User: Which surface does this antibody Fv cover on its target, the Mug135-like C-terminal domain-containing protein from Gymnopus androsaceus JB14?

Target: MNDTINTTKNDLRTLIDTRFDRVEQQMKVFQNTLRGAGNVIQYDPILNNAGAPLPLPPITSSQDLIALENADVSTWYRYYFPEEPQVAVAIAVKKIQIARYIGCNSEVV

Starting design: VH: EVQLQQSGAEVVRSGASVKLSCTASGFDFTNIEIHWVKQRPEKGLEWIGWIIADILTKYVPKFQGKATMTADTSSNTAYLQLSSLTSEDTAVYYCNADEYDGSRRLTYWGQGTLVTVSA VL: DIVMTQSQKFMSTSVGDRVSITCKASQNVKKDFAWYQQKPGQSPKLMIYSASKRQTGVPDRFTGSGSGTDFTLTISNMQSEDLADYFCQQDRRNTVTFGAGTKLELK

Predicted starting complex, target first:
């Protein structure tokens, strides 16, 4: 009885926190779009939709993304787009999609 | 089963243009890089660039103006056009479909097309 | 512009030997590096990618090592079918460059 009420409260709080976390990430992405290449003001790190820990050191500039080795590009792509096909997608396409996800408007290929 | 079939050998006059083709079968190349590579016996392998679909291209600077890459996704065919041909353009030209999925690299090479530029 | 240098143009070897082919990049290419084999009249064949990963169907006797600027292809227990030209490649997708090649020959 009391345990059921506490479980429901915890579930609702988790849902609310998740929604606000997503809004916060979207605001960070928008701010990144205003920072050009990220050389003067670095990009804020962007978590995936699940809010999982970053798989690699943060991407804070377009040069960070350009300089990634091919394996790390694929790791970031899987982190941001886990429901998308991981095969038959060129590295250049992965970089472009990662750039859009994090709010990097600079040319990355 | 997976195959890149290139067009046949070409003998062309200096100053002319030629258009080479590379047709994929057994896979969809829409989101895959199609690379073009020039090989002369004593110059080794020279990368020309890559094309993805008919949308995104990357060229080595020395081939800009010389080479033009296009593609037709409905026929699964990539093209390389070489303009203002000189004896320096006599070479074998390979197409190469290349993909890296994070754990393995899938790469397929065409058989090569010999282009011979005559005076 | 990333230059890939293979300092040895030819290497003499015998069946059963351990052979090491080296390649040096002019800039840090991390692990975006491959080894190709090419026999006369054939297209290049990918042997090693990501510096150290063997392509499917490549025998265990082929081993790639290194990262950054210094890379090595090692062939243990060399076989007669391994006599070929070996090219290194950096594939940092903005550019791709190849080494000039190292030809393995019988002593």
């Amino acid at each position: 009885m009391n345990d059921t009420i506490n479980t429901t409260k915890n579930d609702l709080r988790t849902l609310i926190d998740t929604r606000f976390d997503r809004v916060e990430q979207q605001m960070k992405v928008f701010q990144n779009t205003l920072r050009g290449a990220g050389n003067v003001i670095q990009y804020d790190p962007i978590l995936n939709n699940a809010g999982a820990p970053l798989p690699l050191p943060p991407i804070t500039s377009s040069q960070d993304l350009i300089a990634l080795e091919n394996a790390d590009v694929s790791t970031w792509y899987r982190y941001y787009f886990p429901e998308e096909p991981q095969v038959a997608v060129a590295i250049a396409v992965k970089k472009i999609q990662i750039a859009r996800y994090i709010g990097c408007n600079s040319e990355v290929v | 089963e997976v195959q890149l079939q290139q067009s046949g050998a070409e003998v062309v006059r200096s100053g002319a243009s030629v258009k080479l083709s590379c047709t994929a079968s057994g896979f969809d190349f829409t989101n895959i890089e199609i690379h073009w590579v020039k090989q002369r016996p004593e110059k080794g392998l020279e990368w020309i660039g890559w094309i993805i679909a008919d949308i995104l291209t990357k060229y080595v600077p020395k081939f800009q103006g010389k080479a033009t890459m296009t593609a037709d996704t409905s026929s699964n065919t990539a093209y390389l056009q070489l303009s203002s041909l000189t004896s320096e353009d006599t070479a074998v030209y390979y197409c190469n479909a290349d993909e890296y999925d994070g754990s393995r690299r899938l790469t397929y090479w065409g058989q090569g097309t010999l282009v011979t530029v005559s005076a | 512009d990333i230059v890939m240098t293979q300092s040895q143009k030819f290497m003499s070897t015998s069946v059963g030997d351990r052979v090491s082919i080296t390649c040096k990049a002019s800039q840090n290419v991390k692990k975006d590096f491959a080894w190709y084999q090419q026999k006369p009249g054939q297209s290049p064949k990918l042997m090693i990618y990501s510096a150290s990963k063997r392509q499917t169907g490549v025998p265990d006797r082929f081993t790639g090592s290194g990262s950054g600027t210094d890379f090595t292809l090692t062939i243990s227990n060399m076989q007669s079918e391994d006599l070929a030209d070996y090219f290194c490649q950096q594939d940092r997708r903005n550019t791709v460059t190849f080494g000039a090649g190292t030809k393995l020959e019988l002593k």

Expert: It covers two neighbouring patches. VH lies mainly over a hydrophobic stretch from target Val87 to Val93, while VL meets a more polar patch around target Ala67, Glu69 and Asn70. Numbering is sequential along each chain, rather than following an antibody scheme. All structures and binding outcomes here are computed, and none is measured. Each trial builds on the reference, the best design so far, and is compared with it.

User: Would VH Ile52→Phe hurt the binder's grip?

Expert: Yes, it is predicted to weaken binding greatly. In CDR-H2, the isoleucine rests against target Ala90 and Val93. The variant has no reliable pose, but a phenyl ring may be too bulky for that space.

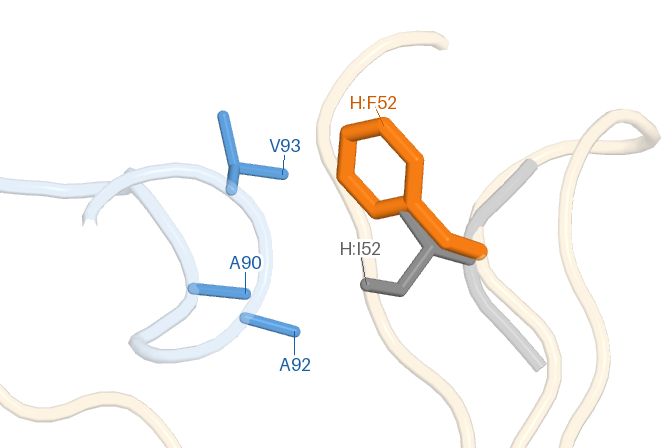
VH Ile52→Phe overlaid on the reference pose near target Ala90 and Val93, with the old side chain gray, the new one orange and target residues blue. These views use one predicted model apiece and draw its polar contacts as dashes; the discussion ignores those that don't recur across predictions.

User: Categorise VL Asp32→Asn: affinity-enhancing, affinity-reducing or affinity-neutral.

Expert: Strongly affinity-reducing, by prediction. This CDR-L1 aspartate lies against target Glu69 and Asn70 and hydrogen-bonds to the latter's backbone. Asparagine removes a like charge beside the glutamate, yet the variant cannot be placed confidently. The carboxylate may contribute more than the repulsion costs.

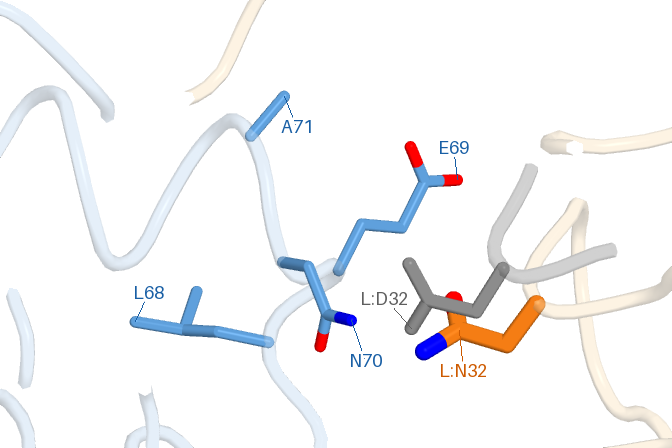
VL Asp32→Asn beside target Glu69 and Asn70.

User: Claim: VL Asp32→Glu and the reference bind about equally. True or false?

Expert: False; the variant is predicted to bind worse, and its pose is uncertain. Glutamate keeps the charge but adds a methylene, so the bond to the target Asn70 backbone may depend on aspartate's shorter reach.

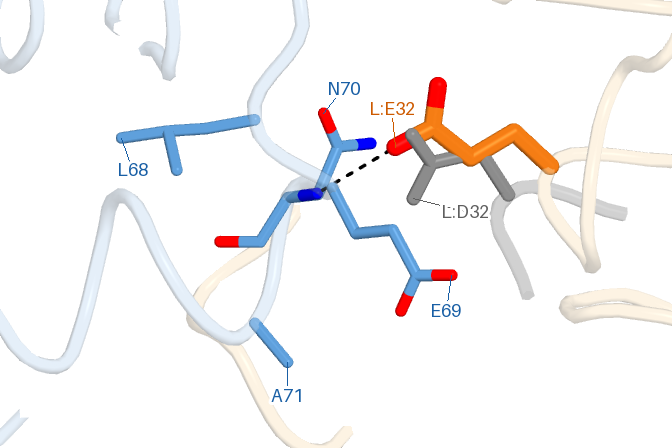
VL Asp32→Glu with target Leu68 through Ala71.

User: Is VH Glu33→Val predicted to be the better binder?

Expert: No, predicted far worse. The CDR-H1 glutamate sits against target Ala90, and no dependable pose emerges with valine. Although that target patch is hydrophobic, this position may need glutamate's length or polar tip.

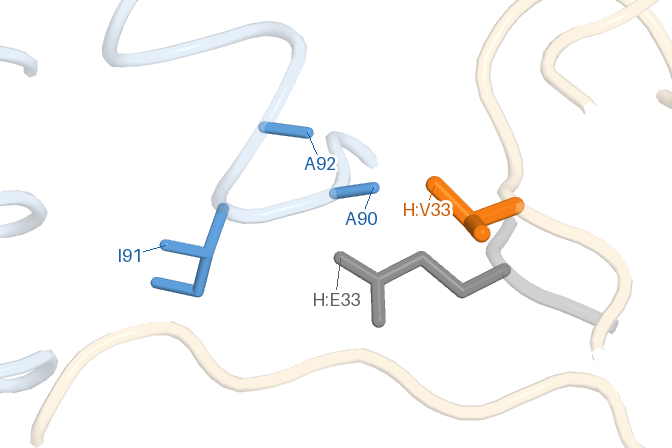
VH Glu33→Val near target Ala90, Ile91 and Ala92.

User: True or false: VH Ile52→Asn would outperform the reference.

Expert: False, it is expected to underperform by a wide margin. Its contacts cannot be assigned with confidence. Asparagine is fairly close to isoleucine in size, which suggests that a polar amide is a poor partner for target Ala90 and Val93.

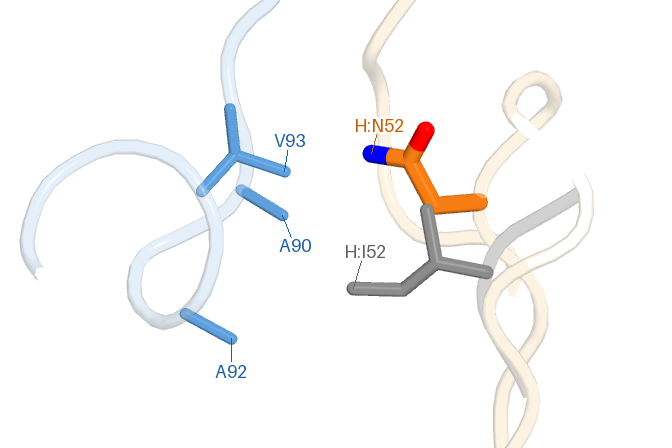
VH Ile52→Asn near target Ala90, Ala92 and Val93.

User: Would combining VH Tyr100→Arg with VL Lys31→Phe, Asp32→Glu and Arg92→Glu hurt the grip?

Expert: Yes, predicted binding falls sharply. In the reference, VH Tyr100 in CDR-H3 touches target Asn70, Ala71 and Ile91, and its backbone bonds to target Lys94. VL Arg92 in CDR-L3 bonds to the target Ala67 backbone, while VL Lys31 only grazes target Glu69. The variant has no trustworthy pose. VL Asp32→Glu is unfavorable alone, but the other changes' shares are unknown.

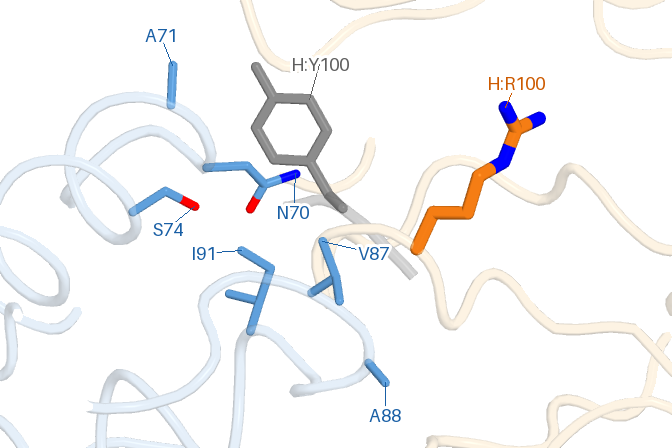
VH Tyr100→Arg overlaid on the reference pose near target Asn70, Ala71 and Ile91.

User: How would you categorise the effect of VL Lys30→Gly on affinity?

Expert: Affinity-enhancing in the prediction, so it replaces the starting design as the reference. The CDR-L1 lysine bonds to the target Ala67 backbone and leans on target Glu69, which glycine hardly reaches. Contacts appear elsewhere, however: VH Leu56 with target Ile96, VL Arg92 with target Glu69, and VL Arg93 with target Ala67. A small, flexible residue may let the Fv settle more favorably.

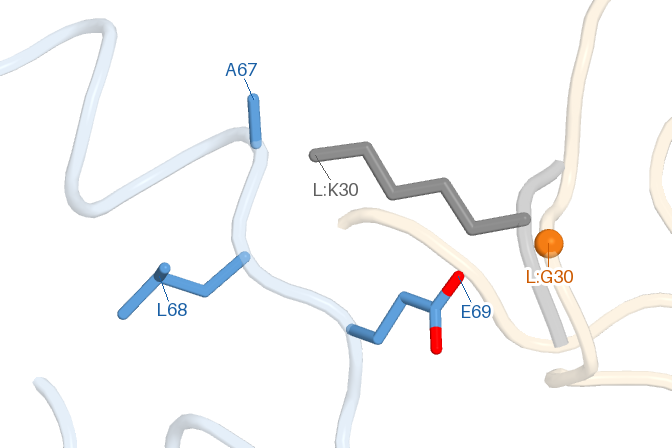
VL Lys30→Gly beside target Ala67, Leu68 and Glu69.

User: Claim: VL Asn94→Ser binds about as well as this reference. True or false?

Expert: True, they are predicted about equal, and the reference stays. Serine keeps this CDR-L3 position's hydrogen bond to target Lys95 but gives up packing against target Lys95 and Val109. VH Glu99 also loses its bond to the target Ala88 backbone. A small polar side chain seems sufficient here.

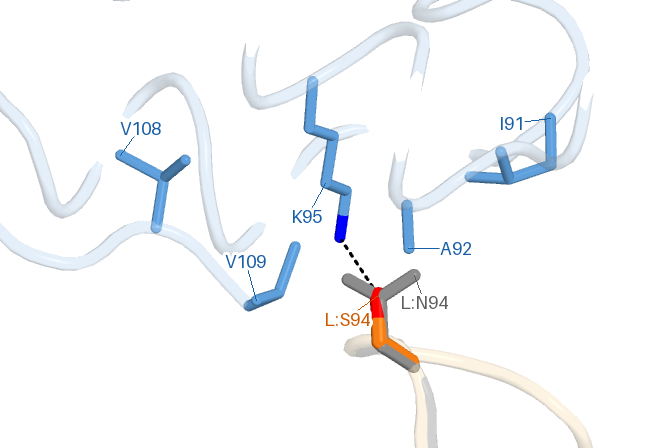
VL Asn94→Ser near target Lys95 and Val109.

User: Is VL Asp32→Arg predicted to bind better?

Expert: No, predicted far worse, with no credible pose. A positive charge might seem a natural match for target Glu69, but the long arginine probably cannot reproduce aspartate's close fit and its bond to the target Asn70 backbone.

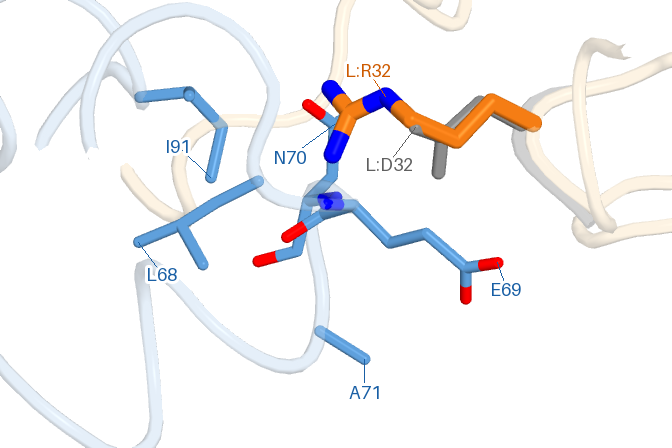
VL Asp32→Arg overlaid on the reference pose near target Glu69 and Asn70.

User: True or false: VH Thr107→Val would outperform the reference.

Expert: True, it is predicted to bind better, and it is carried forward. Neither residue makes a lasting target contact from this CDR-H3 position, and VL Arg92 stops packing against target Glu69. The contacts do not explain the gain.

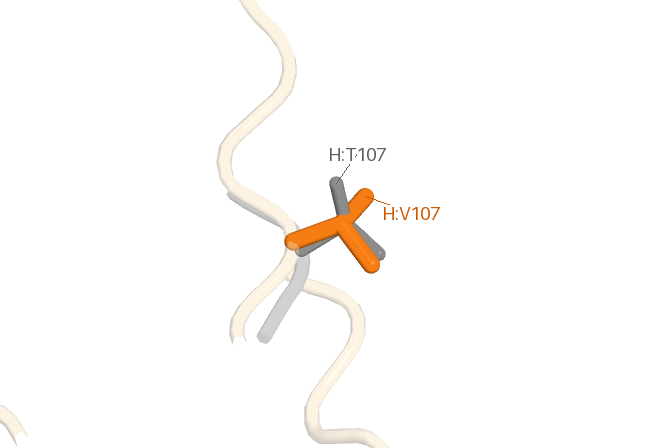
VH Thr107→Val, with no target residue close enough to draw.

User: Would VH Asp101→Val loosen the binder's hold?

Expert: Yes, modelled binding weakens. Both residues touch target Val87 from CDR-H3, but the variant loses this position's backbone hydrogen bond to target Ser74. Packing also disappears between VH Leu56 and target Ile96, and between VL Asn94 and target Lys95, suggesting a shift that spreads beyond the loop.

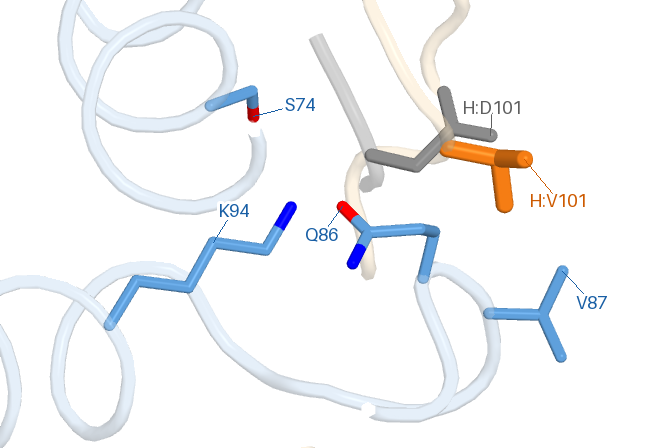
VH Asp101→Val near target Ser74 and Val87.

User: Categorise a trial combining VH Glu33→Asn, Ile52→Pro and Tyr100→Val with VL Asp32→Asn.

Expert: Strongly affinity-reducing, as computed. The replaced VH residues touch target Ala90, Val93, Asn70 and Ile91, and the variant's placement is unresolved. VL Asp32→Asn is very costly alone in the starting design, so the loss says little about each VH change.

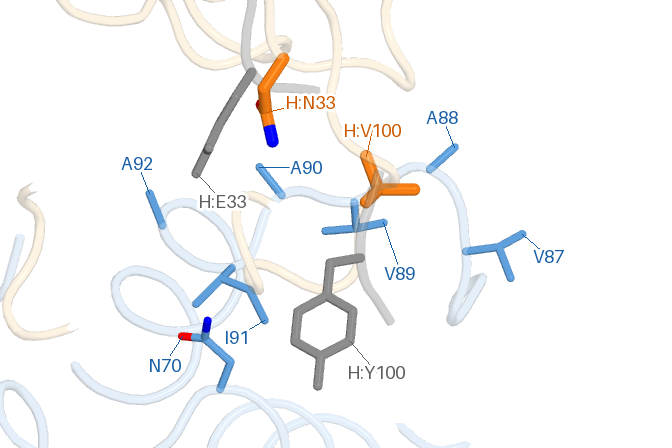
VH Tyr100→Val and Glu33→Asn overlaid on the reference pose near target Asn70, Ala90 and Ile91.

User: Claim: a variant with VH Ile52→Val, Glu99→Phe and Asp101→Val plus VL Arg93→Glu ties with the reference. True or false?

Expert: False; it is predicted to bind better, and all four changes enter the reference. VH Val52 keeps the contact with target Val93, and VH Phe99 keeps that with target Ala88. VH Val101 leaves target Ser74 and Val87 for Gln86 and Ala88, while VL Glu93 reaches target Ile66 as well as Ala67.

Elsewhere, VH Glu33 gains packing and a hydrogen bond at target Ala92, and VH Tyr100 pairs backbone to backbone with target Val89. In exchange, VH Ile32 leaves target Ala88, VH Tyr100 leaves target Asn70, and VL Arg92 loses a salt bridge with target Glu69. A less charged CDR-H3 may suit the hydrophobic stretch, but no single change can take the credit. VH Asp101→Val is unfavorable alone, so its companions either alter or outweigh its effect.

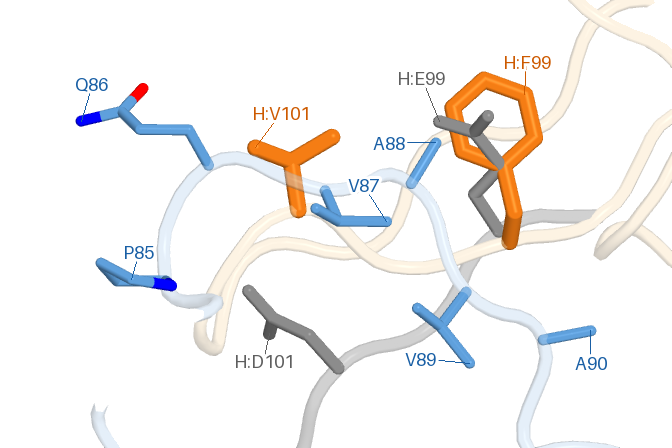
VH Asp101→Val and Glu99→Phe near target Gln86 and Ala88, with the old binder laid onto the new pose.

User: Is VH Tyr100→Asp predicted to be the better binder here?

Expert: No, predicted comparable, so tyrosine stays. Aspartate keeps the backbone bond with target Val89 and trades packing against target Ile91 for a salt bridge with target Lys94. The VH Gly102 backbone switches from target Pro85 to Gln86, and the VL Lys31 backbone gains a bond to target Glu69. The polar gains may offset the lost ring contact.

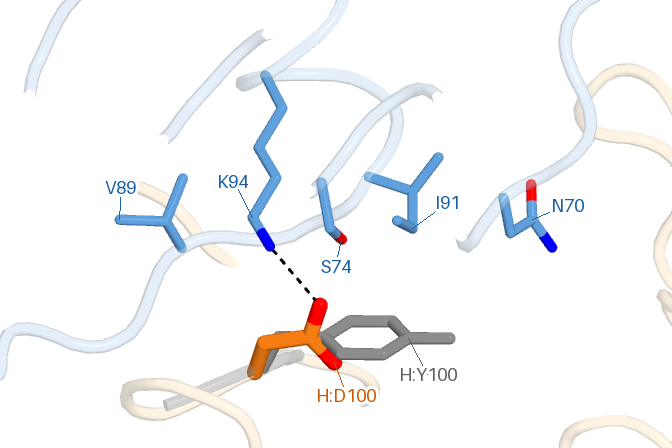
VH Tyr100→Asp near target Val89, Ile91 and Lys94.

User: True or false: VH Tyr100→Ile would outperform the reference.

Expert: False, it is expected to underperform. Isoleucine preserves the contacts with target Val89 and Ile91, and VH Ile32 regains target Ala88, so the contacts leave the loss unexplained. Branching next to the backbone, which tyrosine and aspartate both lack, may fit poorly.

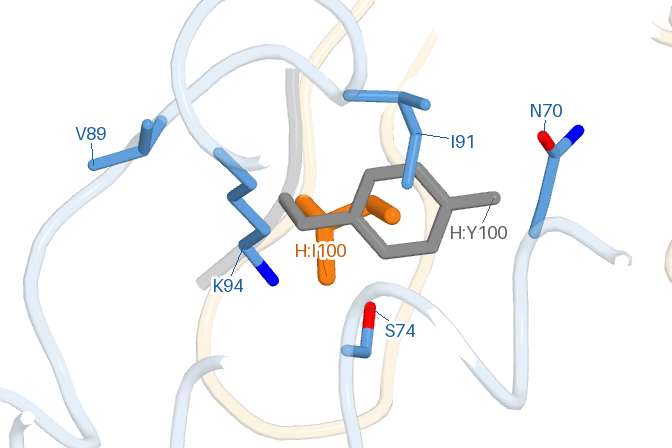
VH Tyr100→Ile near target Val89 and Ile91.

User: Would VL Asp91→Glu hurt the grip?

Expert: No, predicted binding holds steady, and the reference is kept. The CDR-L3 aspartate bonds through its backbone to target Asn70, whereas glutamate only brushes that residue. The bond appears dispensable in this setting.

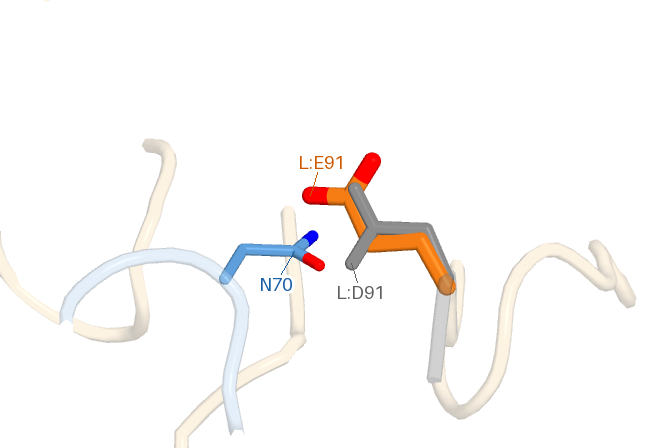
VL Asp91→Glu beside target Asn70.

User: Categorise VL Glu93→Gly: enhancing, reducing or neutral?

Expert: Affinity-reducing, by prediction. Glutamate lies against target Ile66 and Ala67, while glycine makes only glancing contact with target Ile66 and Lys95. VL Arg92 recovers its salt bridge with target Glu69, but that apparently does not repay the lost packing.

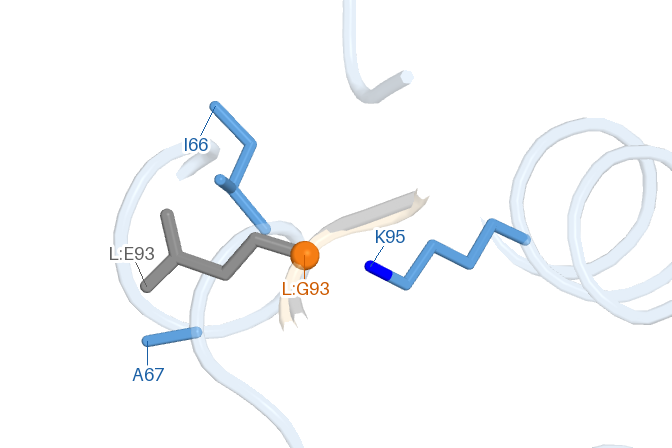
VL Glu93→Gly near target Ile66, Ala67 and Lys95.

User: Which design is best overall?

Expert: The one carrying VH Ile52→Val, Glu99→Phe, Asp101→Val and Thr107→Val with VL Lys30→Gly and Arg93→Glu. It is predicted to bind far better than the start, and its interface is modelled with confidence.

Final design: VH: EVQLQQSGAEVVRSGASVKLSCTASGFDFTNIEIHWVKQRPEKGLEWIGWIVADILTKYVPKFQGKATMTADTSSNTAYLQLSSLTSEDTAVYYCNADFYVGSRRLVYWGQGTLVTVSA VL: DIVMTQSQKFMSTSVGDRVSITCKASQNVGKDFAWYQQKPGQSPKLMIYSASKRQTGVPDRFTGSGSGTDFTLTISNMQSEDLADYFCQQDRENTVTFGAGTKLELK

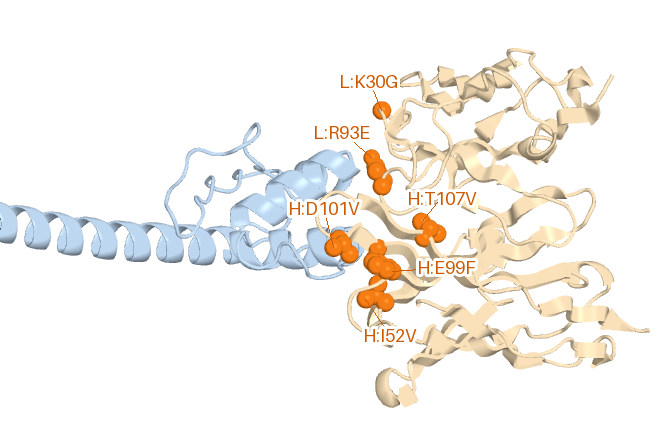
The whole final complex, with the target pale blue, the binder pale orange and side chains that differ from the start as orange spheres.

User: What does this target want from a binder?

Expert: The predictions favor backbone hydrogen bonds along the target's loop, from VH Asn31, Tyr100 and Gly102 to target Ala90, Val89 and Pro85 respectively, with hydrophobic packing around them. VH Trp50 covers target Ala92 and Val109, VH Leu56 meets target Ile96, and a compact aliphatic residue at VH 52 suits target Val93. VH Phe99 and Val101 cover target Ala88, though they are supported only as part of a combination. VH 33 favors glutamate, and VH 100 accepts tyrosine against target Ile91 or aspartate against target Lys94.

On the polar patch, the predictions favor aspartate at VL 32 despite nearby target Glu69, glycine at VL 30, and a side chain at VL 93 that reaches target Ile66 and Ala67. VL 91 tolerates either acidic residue, and VL 94 can bond to target Lys95 through asparagine or serine.

They argue against replacing VL Asp32 on charge grounds or lengthening it, placing a bulky ring or an amide at VH 52, using valine at VH 33 or isoleucine at VH 100, making VH Asp101→Val alone, and removing the side chain at VL 93.